The starting design was a 126-residue nanobody that sat against its target, a DUF493 domain-containing protein from Cytophagales, mainly through its CDR3 loop.

Target sequence: MKEKFNEAAFKERLEAQTSFPTLYPFKFIVPKKSLAELKALFPNRQLVFKDSSKGNYTSVSFQLMVPNSERILEVYRKAATVEGLIAL

Starting nanobody: QVQLQESGGGLVQAGGSLRLSCAASGSISSFSAFGWYRQAPGKEREFVAGITSGGGTGYADSVKGRFTISRDNAKNTVYLQMNSLKPEDTAVYYCAVGNAVLFPKGSWPEEAFQYWGQGTQVTVSS

Backbone model:
């Protein structure tokens, strides 16, 4: 069974710790073969890339000014569609 | 930042049981996940078991039904109960922790874990 992201719990914890609007740092790690899929989801972002030491994964990061926690959840929902993605 | 200390390893006869513990100290996120990995001599390190902050678990096929992972969030401690041990379970067992918000479906890649323990030896004799 696939692990599901508990959005309600995440949103509650995030809102307790964060004042909005905020500059939120997104960091994703994807298999090399999934990188193009991830790029397609964020075409107008300045993405920063760093390959893993073995070269099988790529770290992708960017910052986004977000007005509320729902915007953060929207980004995670889009990212979650990418095969093999880890969100840090 | 985060330090991990494994304990509970040792020598045990086949069919026996051991319980590993991993105590985490330092700045641990409420979204943390823990994992157990193992490495036998001359082999690549492999995933054994993982547990998310929400309590979701995953196991390698080779240990499913014999090993159980659990966590005590108040103590920042993760446990691995290992039953029905076999000689092929002999390895150094490593605890790992990371702050991954999303995990890949059906996998527990090492890249999700930023902090690793030094390992504890488990030896299963026939």
């Amino acid at each position: 069974m696939k692990e599901k992201f508990n959005e309600a719990a995440f949103k509650e914890r995030l809102e307790a710790q964060t004042s909005f609007p905020t500059l939120y740092p997104f960091k994703f790690i994807v298999p090399k073969k999934s990188l193009a899929e991830l790029k397609a989801l964020f075409p107008n972002r300045q993405l920063v890339f760093k390959d893993s030491s073995k070269g099988n994964y790529t770290s992708v990061s960017f910052q986004l000014m977000v007005p509320n926690s729902e915007r953060i959840l929207e980004v995670y929902r889009k990212a979650a569609t990418v095969e093999g993605l880890i969100a840090l | 930042q985060v330090q991990l200390q494994e304990s509970g390893g040792g020598l045990v006869q086949a069919g026996g049981s051991l319980r590993l513990s991993c105590a985490a100290s330092g700045s641990i996120s409420s979204f943390s996940a823990f994992g157990w990995y193992r490495q036998a001599p001359g082999k690549e390190r492999e995933f054994v078991a993982g547990i998310t902050s929400g309590g979701g678990t995953g196991y390698a096929d080779s240990v499913k039904g014999r090993f159980t992972i659990s966590r005590d969030n108040a103590k920042n401690t993760v446990y691995l109960q290992m039953n029905s041990l076999k000689p092929e379970d002999t390895a150094v067992y490593y605890c790992a922790v990371g702050n991954a918000v999303l995990f890949p479906k059906g996998s527990w890649p090492e890249e999700a874990f930023q902090y690793w323990g030094q390992g504890t030896q488990v030896t299963v004799s026939s």

Residues are numbered sequentially along each chain, not by an antibody scheme. Every structure here was computed, and every effect reflects a prediction of the interface rather than a measurement.

The binder's Val101 and Leu102 formed backbone hydrogen bonds with Ala87, in the target's C-terminal loop. Their side chains lay in a hydrophobic patch made by that alanine and the target's Phe5, Phe10, Tyr76 and Ala80. Further along CDR3, Pro104 rested on target residues Gly84 to Ile86, while Pro109, Glu111 and Ala112 covered the target's Tyr57 and Ile86 between them. Outside CDR3, the binder's Phe31 met target Phe10 and Arg13, and its Thr52 hydrogen-bonded to target Glu3.

Each mutant was built on and compared with the reference, meaning the best design up to that point.

## Mutant 1: F31S + L102D

Once F31S + L102D was introduced, the nanobody became a weaker predicted binder. It could not be placed reliably, so its new contacts were unknown. Serine removed the ring that had met target Phe10 and Arg13, and aspartate put a charge where leucine had lain among target Phe5, Tyr76 and Ala80. Burying a carboxylate is usually costly, though either mutation could have been responsible.

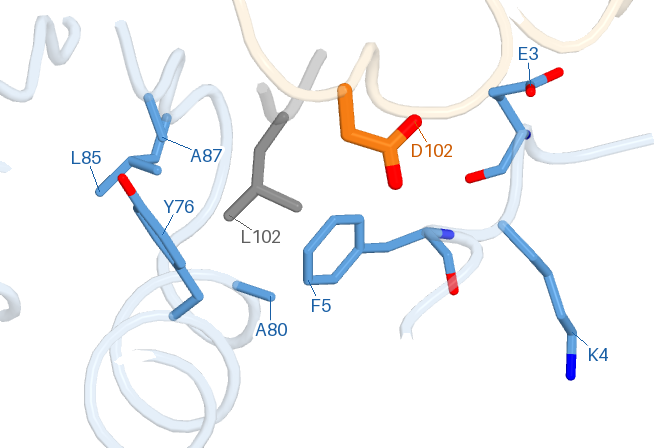
L102D laid onto the reference pose near target Phe5, Tyr76 and Ala80, with the old side chain gray, the new one orange and target residues blue. Only one of the repeated predictions is pictured each time, with dashes for its possible hydrogen bonds; the discussion ignores those that don't recur across predictions.

## Mutant 2: G56K + L102M + E111W

Predicted affinity for G56K + L102M + E111W was severely compromised, and no dependable binding position emerged. The binder's Gly56 had made no consistent contact, and methionine kept position 102 hydrophobic. Tryptophan added considerable bulk where Glu111 had touched target Tyr57, but the old contacts did not single out a cause.

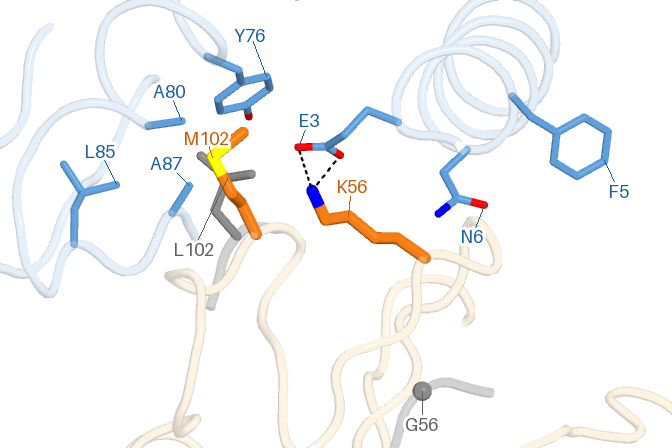
L102M and G56K, shown with target residues including Glu3, Phe5, Tyr76 and Ala80.

## Mutant 3: L102F + E111K

The modeled complex suggested that L102F + E111K loosened binding. Phenylalanine offered the hydrophobic patch a larger, flatter side chain, while lysine reversed the charge beside target Tyr57. The binder's placement was uncertain, and the effects of the two mutations could not be separated.

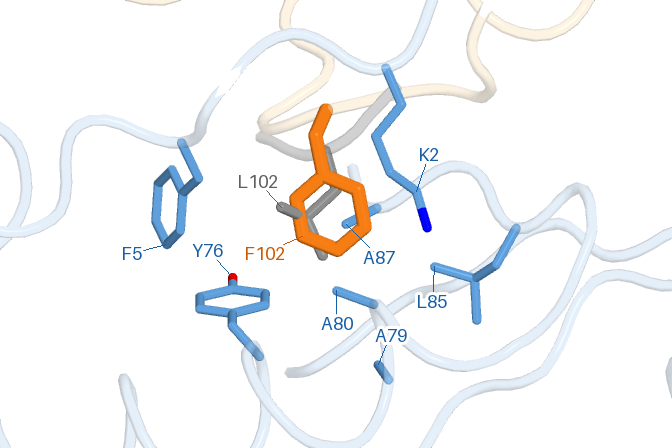
L102F, shown with target residues including Phe5, Tyr76, Ala80 and Leu85.

## Mutant 4: A100V + P109I

The binder bearing A100V + P109I was predicted to engage the target more tightly than the reference did. Ala100 had only grazed the target's last few residues, whereas valine settled against Leu88. Ile109 kept the proline's partners, target Tyr57 and Ile86. Nearby, the binder's Ser107 gained contact with Ile86, and its Glu111 left Tyr57.

Both branched side chains plausibly fitted this nonpolar surface better, although neither was tested alone. This mutant became the reference.

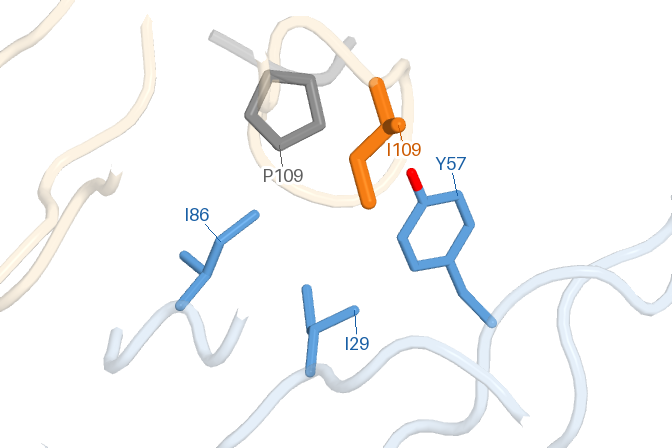
P109I beside target Ile29, Tyr57 and Ile86.

## Mutant 5: F31E + F103S + E111P

With F31E + F103S + E111P, the nanobody became a much weaker predicted binder with no well-defined position on the target. Phe31 had lain against target Phe10 and Arg13, Phe103 against Ile86, and Glu111, by now, against Ser52. Losing both rings removed hydrophobic surface, and proline may have constrained the CDR3 backbone unfavorably.

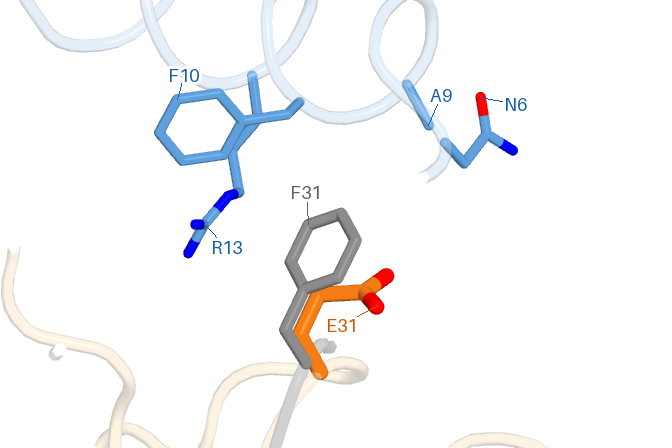
F31E laid onto the reference pose, near target Asn6, Ala9, Phe10 and Arg13.

## Mutant 6: F103W + P104D + A112Y

Modeled affinity for F103W + P104D + A112Y was compromised. Trp103 touched target Glu3 instead of Ile86. Asp104 hydrogen-bonded to the backbone of target Met1 but gave up the proline's hold on Gly84, Leu85 and Ile86. Tyr112 stayed on Ile86, while the binder's Ser107 lost that residue and its Lys105 lost contact with Met1.

A hydrogen bond to the probably flexible N-terminus seemed a poor trade for close packing along the C-terminal loop.

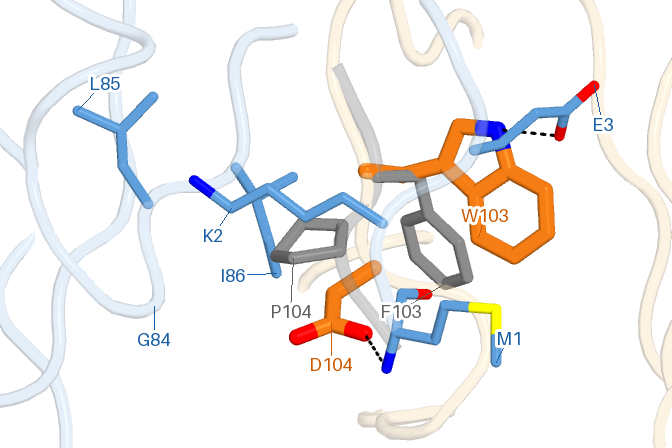
P104D and F103W, shown with target Met1 to Glu3 and Gly84 to Ile86.

## Mutant 7: L102F + K105E + A112I

The model indicated that L102F + K105E + A112I tightened binding. In the reference, Leu102 touched target Phe5, Ala80 and Ala87 but no longer Tyr76. Phenylalanine kept those contacts and the backbone hydrogen bond, recovered Tyr76 and reached Leu85. Position 105 moved from target Met1 to Lys2, a reasonable neighbor for glutamate, and Ile112 presented a larger hydrophobic group to target Ile86.

The ring appeared to fill the patch more completely. However, L102F had also been part of mutant 3, so its benefit may have depended on the accompanying residues, or been masked there by E111K. All three mutations were carried into the new reference.

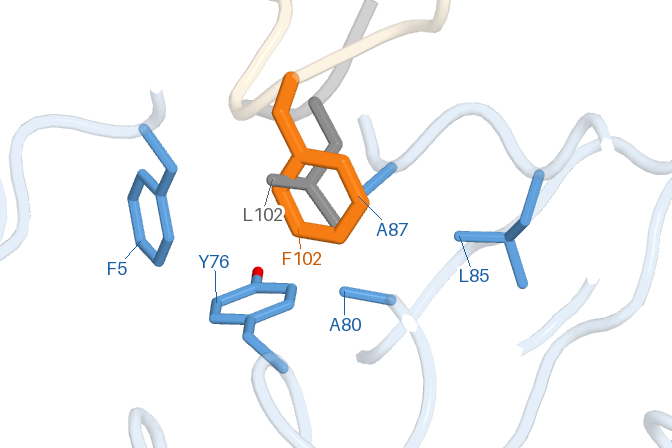
L102F among target Phe5, Tyr76, Ala80, Leu85 and Ala87.

## Mutant 8: S29Y + F103Y

The binder carrying S29Y + F103Y was expected to engage the target far less tightly than the reference. Ser29 had made no consistent contact, but Tyr29 reached target Gln17. Tyr103 kept target Ile86 and added Glu3. The binder as a whole shifted, and its Phe31 left target Phe10 and Arg13. The added contacts may have come at the expense of the overall fit, though which tyrosine drove the shift was unclear.

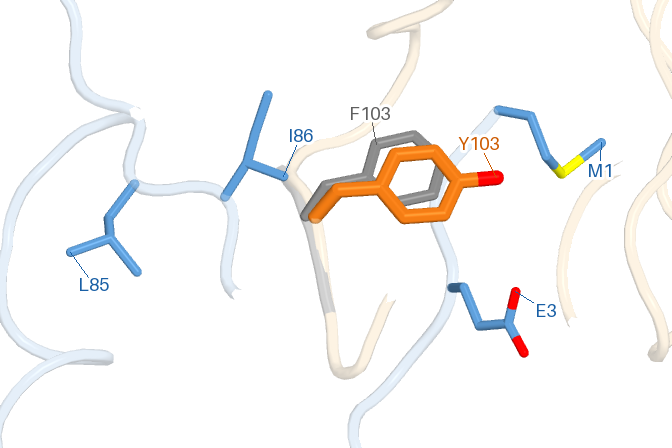
F103Y, shown with target Met1, Glu3, Leu85 and Ile86.

## Mutant 9: N99Y + E105Y

After N99Y + E105Y, the nanobody was predicted to be neither a tighter nor a weaker binder. Tyr99 only brushed target Leu88, as asparagine had, and Tyr105 exchanged the glutamate's contact with target Lys2 for Met1. Both positions seemed to lie at the tolerant rim of the interface. The reference was kept.

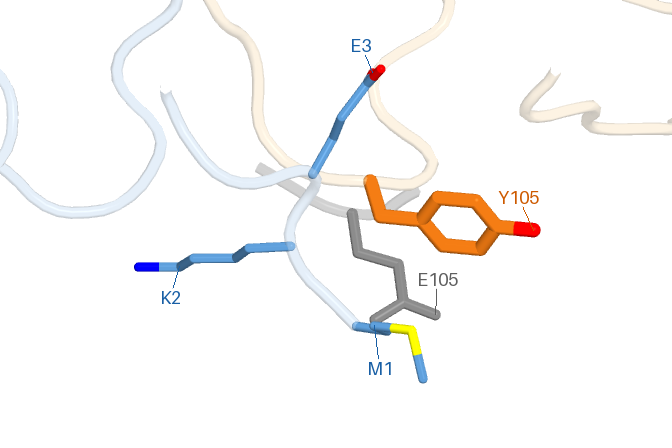
E105Y beside target Met1, Lys2 and Glu3.

## Mutant 10: F102D + P104S + I109V

Computed affinity for F102D + P104S + I109V fell sharply, and the binder could not be positioned with confidence. Aspartate replaced the ring in the hydrophobic patch, serine replaced the proline on target Gly84 to Ile86, and valine shortened the side chain on target Tyr57 and Ile86. As in mutant 1, a charge at position 102 was a likely contributor, but all three mutations reduced nonpolar surface.

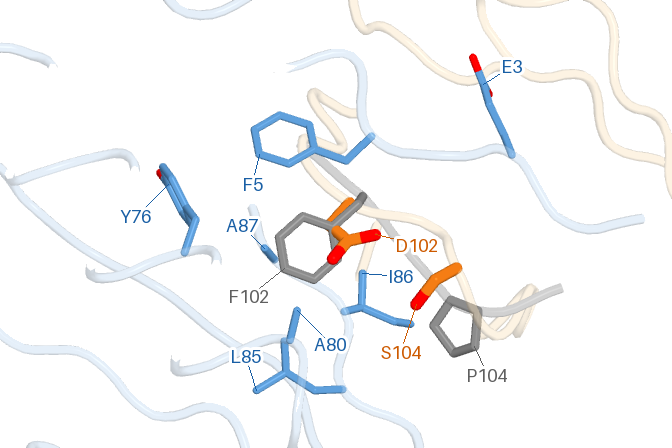
F102D and P104S, shown with target residues including Phe5, Tyr76, Leu85 and Ile86.

## Mutant 11: I28L + F102W + F103Y

Modeling suggested that I28L + F102W + F103Y greatly loosened binding, leaving no trustworthy arrangement to inspect. The binder's Ile28 had not been a regular contact. Tryptophan may have been too large for the space between target Phe5, Tyr76 and Leu85, and F103Y again added a hydroxyl to the ring that had rested on target Ile86.

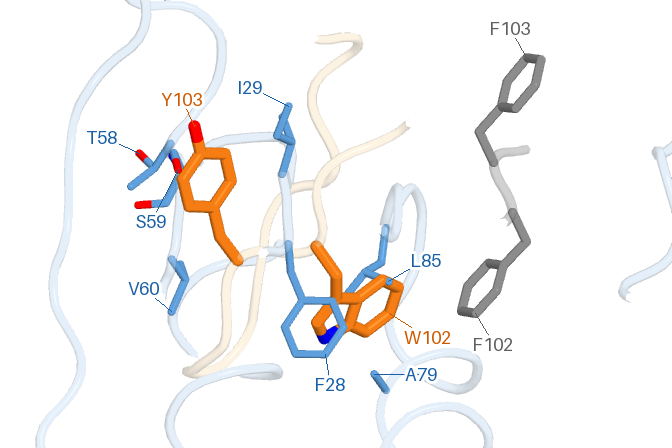
F102W and F103Y laid onto the reference pose, with target residues including Phe28, Ile29, Ala79 and Leu85.

## Mutant 12: S30G + G54R + G56Q

The binder bearing S30G + G54R + G56Q was predicted to hold the target about as tightly as the reference, and was not carried forward. Position 30 still only skimmed target Arg13, and positions 54 and 56 did the same with Glu3. Arg54 also brushed target Asn6, but formed no salt bridge with Glu3 despite their opposite charges.

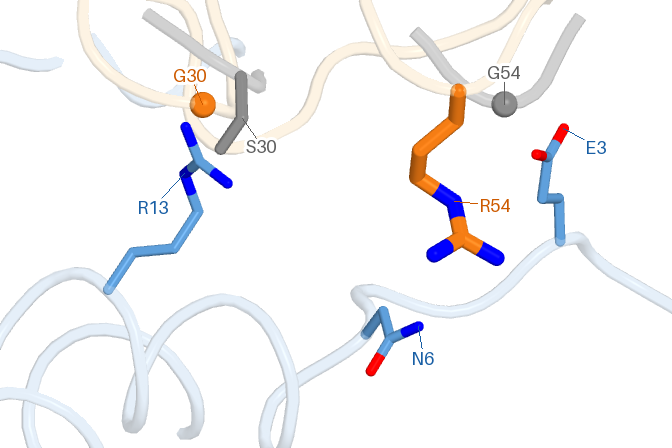
G54R and S30G, shown with target Glu3, Asn6 and Arg13.

## Mutant 13: S29F

S29F left predicted binding essentially unchanged, so the reference stood. Like serine, phenylalanine found no lasting partner, and the binder's Glu111 lost target Ser52 at no evident cost. Since a ring was tolerated here, bulk at position 29 alone was unlikely to explain mutant 8. That pointed toward F103Y or the hydroxyl of Tyr29.

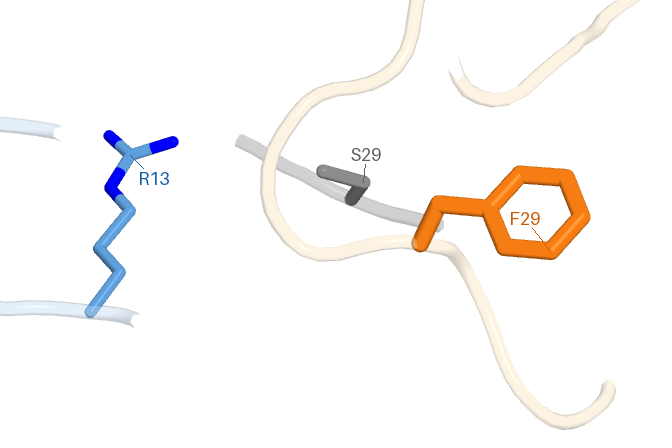
S29F, shown with target Arg13.

## Mutant 14: V101S

Predicted affinity for V101S was heavily compromised. Valine had touched target Phe5, Phe10, Tyr76, Ala87 and Leu88. Serine retained only Ala87, including the backbone hydrogen bond. Because this mutation came alone, it gave good evidence that backbone pairing was not enough: the nonpolar side chain against the aromatic cluster mattered too.

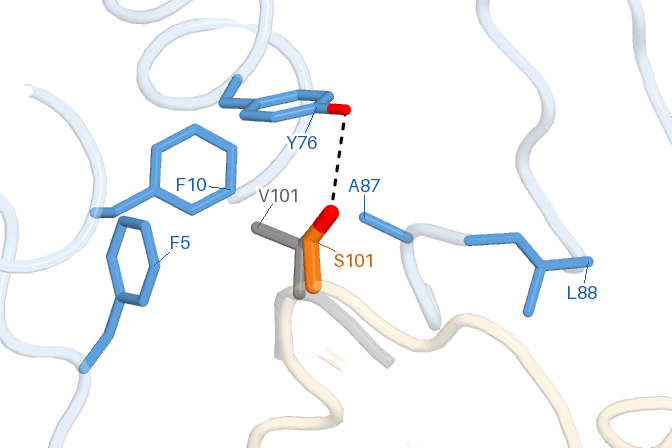
V101S among target Phe5, Phe10, Tyr76, Ala87 and Leu88.

## Mutant 15: F34A

The modeled complex suggested that F34A tightened binding. Neither phenylalanine nor alanine at this CDR1 position made consistent contact with the target, and the binder's Phe31 actually lost target Phe10 and Arg13. The contacts did not explain the gain, though removing a large side chain may have let the loops settle differently. This mutant became the reference, which also implied that the Phe31 contacts were dispensable.

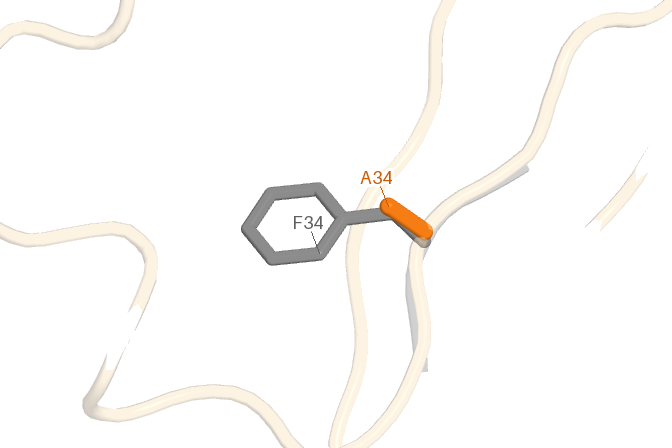
F34A, with no target residue close enough to be drawn.

## Mutant 16: F103W + P104H

The binder bearing F103W + P104H was predicted to engage the target far less tightly, and its placement was unreliable. Phe103 and Pro104 had together covered target Gly84 to Ile86. As in mutant 6, enlarging the ring while replacing the rigid proline with a polar residue probably disturbed that fit.

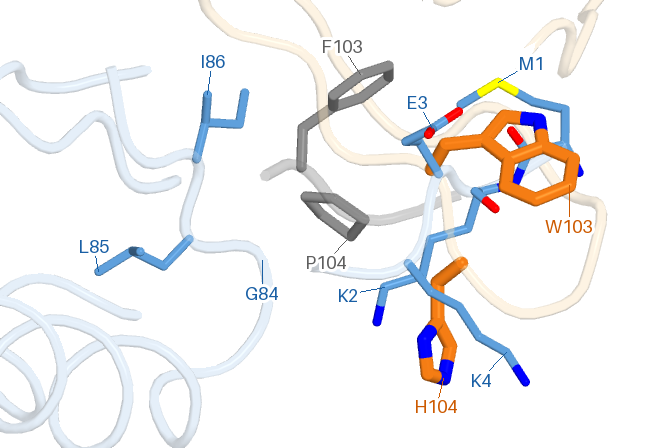
P104H and F103W laid onto the reference pose, near target Met1 to Lys4 and Gly84 to Ile86.

## The final design

The best design overall was mutant 15, which carried F34A + A100V + L102F + K105E + P109I + A112I.

Final sequence: QVQLQESGGGLVQAGGSLRLSCAASGSISSFSAAGWYRQAPGKEREFVAGITSGGGTGYADSVKGRFTISRDNAKNTVYLQMNSLKPEDTAVYYCAVGNVVFFPEGSWIEEIFQYWGQGTQVTVSS

It was predicted to bind far better than the start, with moderate confidence in the modeled interface. CDR3 still dominated, with Ile112 now reaching target Leu88 and Glu105 hydrogen-bonding to the backbone of target Met1. The framework contributed as well, through a salt bridge from Glu44 and a backbone hydrogen bond from Arg45, both to target Lys54.

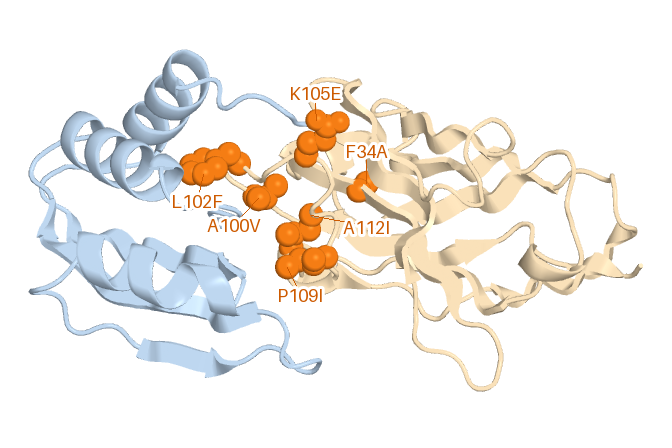
The final complex, with the target pale blue, the binder pale orange and side chains that differ from the start as orange spheres.

## What this target wants

The predictions favored a CDR3 that paired its backbone with target Ala87 and covered the surrounding hydrophobic surface. The best-supported need was a nonpolar side chain such as valine at binder position 101, facing target Phe5, Phe10 and Tyr76. Beside it, the best design used phenylalanine at 102 and branched hydrophobic residues at 100, 109 and 112, against target Tyr57, Ile86 and Leu88. These gains came in groups, so their individual shares remained unknown. A small residue at binder position 34 also helped, apparently indirectly.

The predictions argued against serine at 101, and against combinations with aspartate, methionine or tryptophan at 102. Every mutant that replaced the binder's Phe103, Pro104 or Glu111 also fared worse, although none of those changes was tested alone. Binder positions 29, 30, 54, 56, 99 and 105 tolerated some substitutions, but added bulk at that rim brought no predicted gain.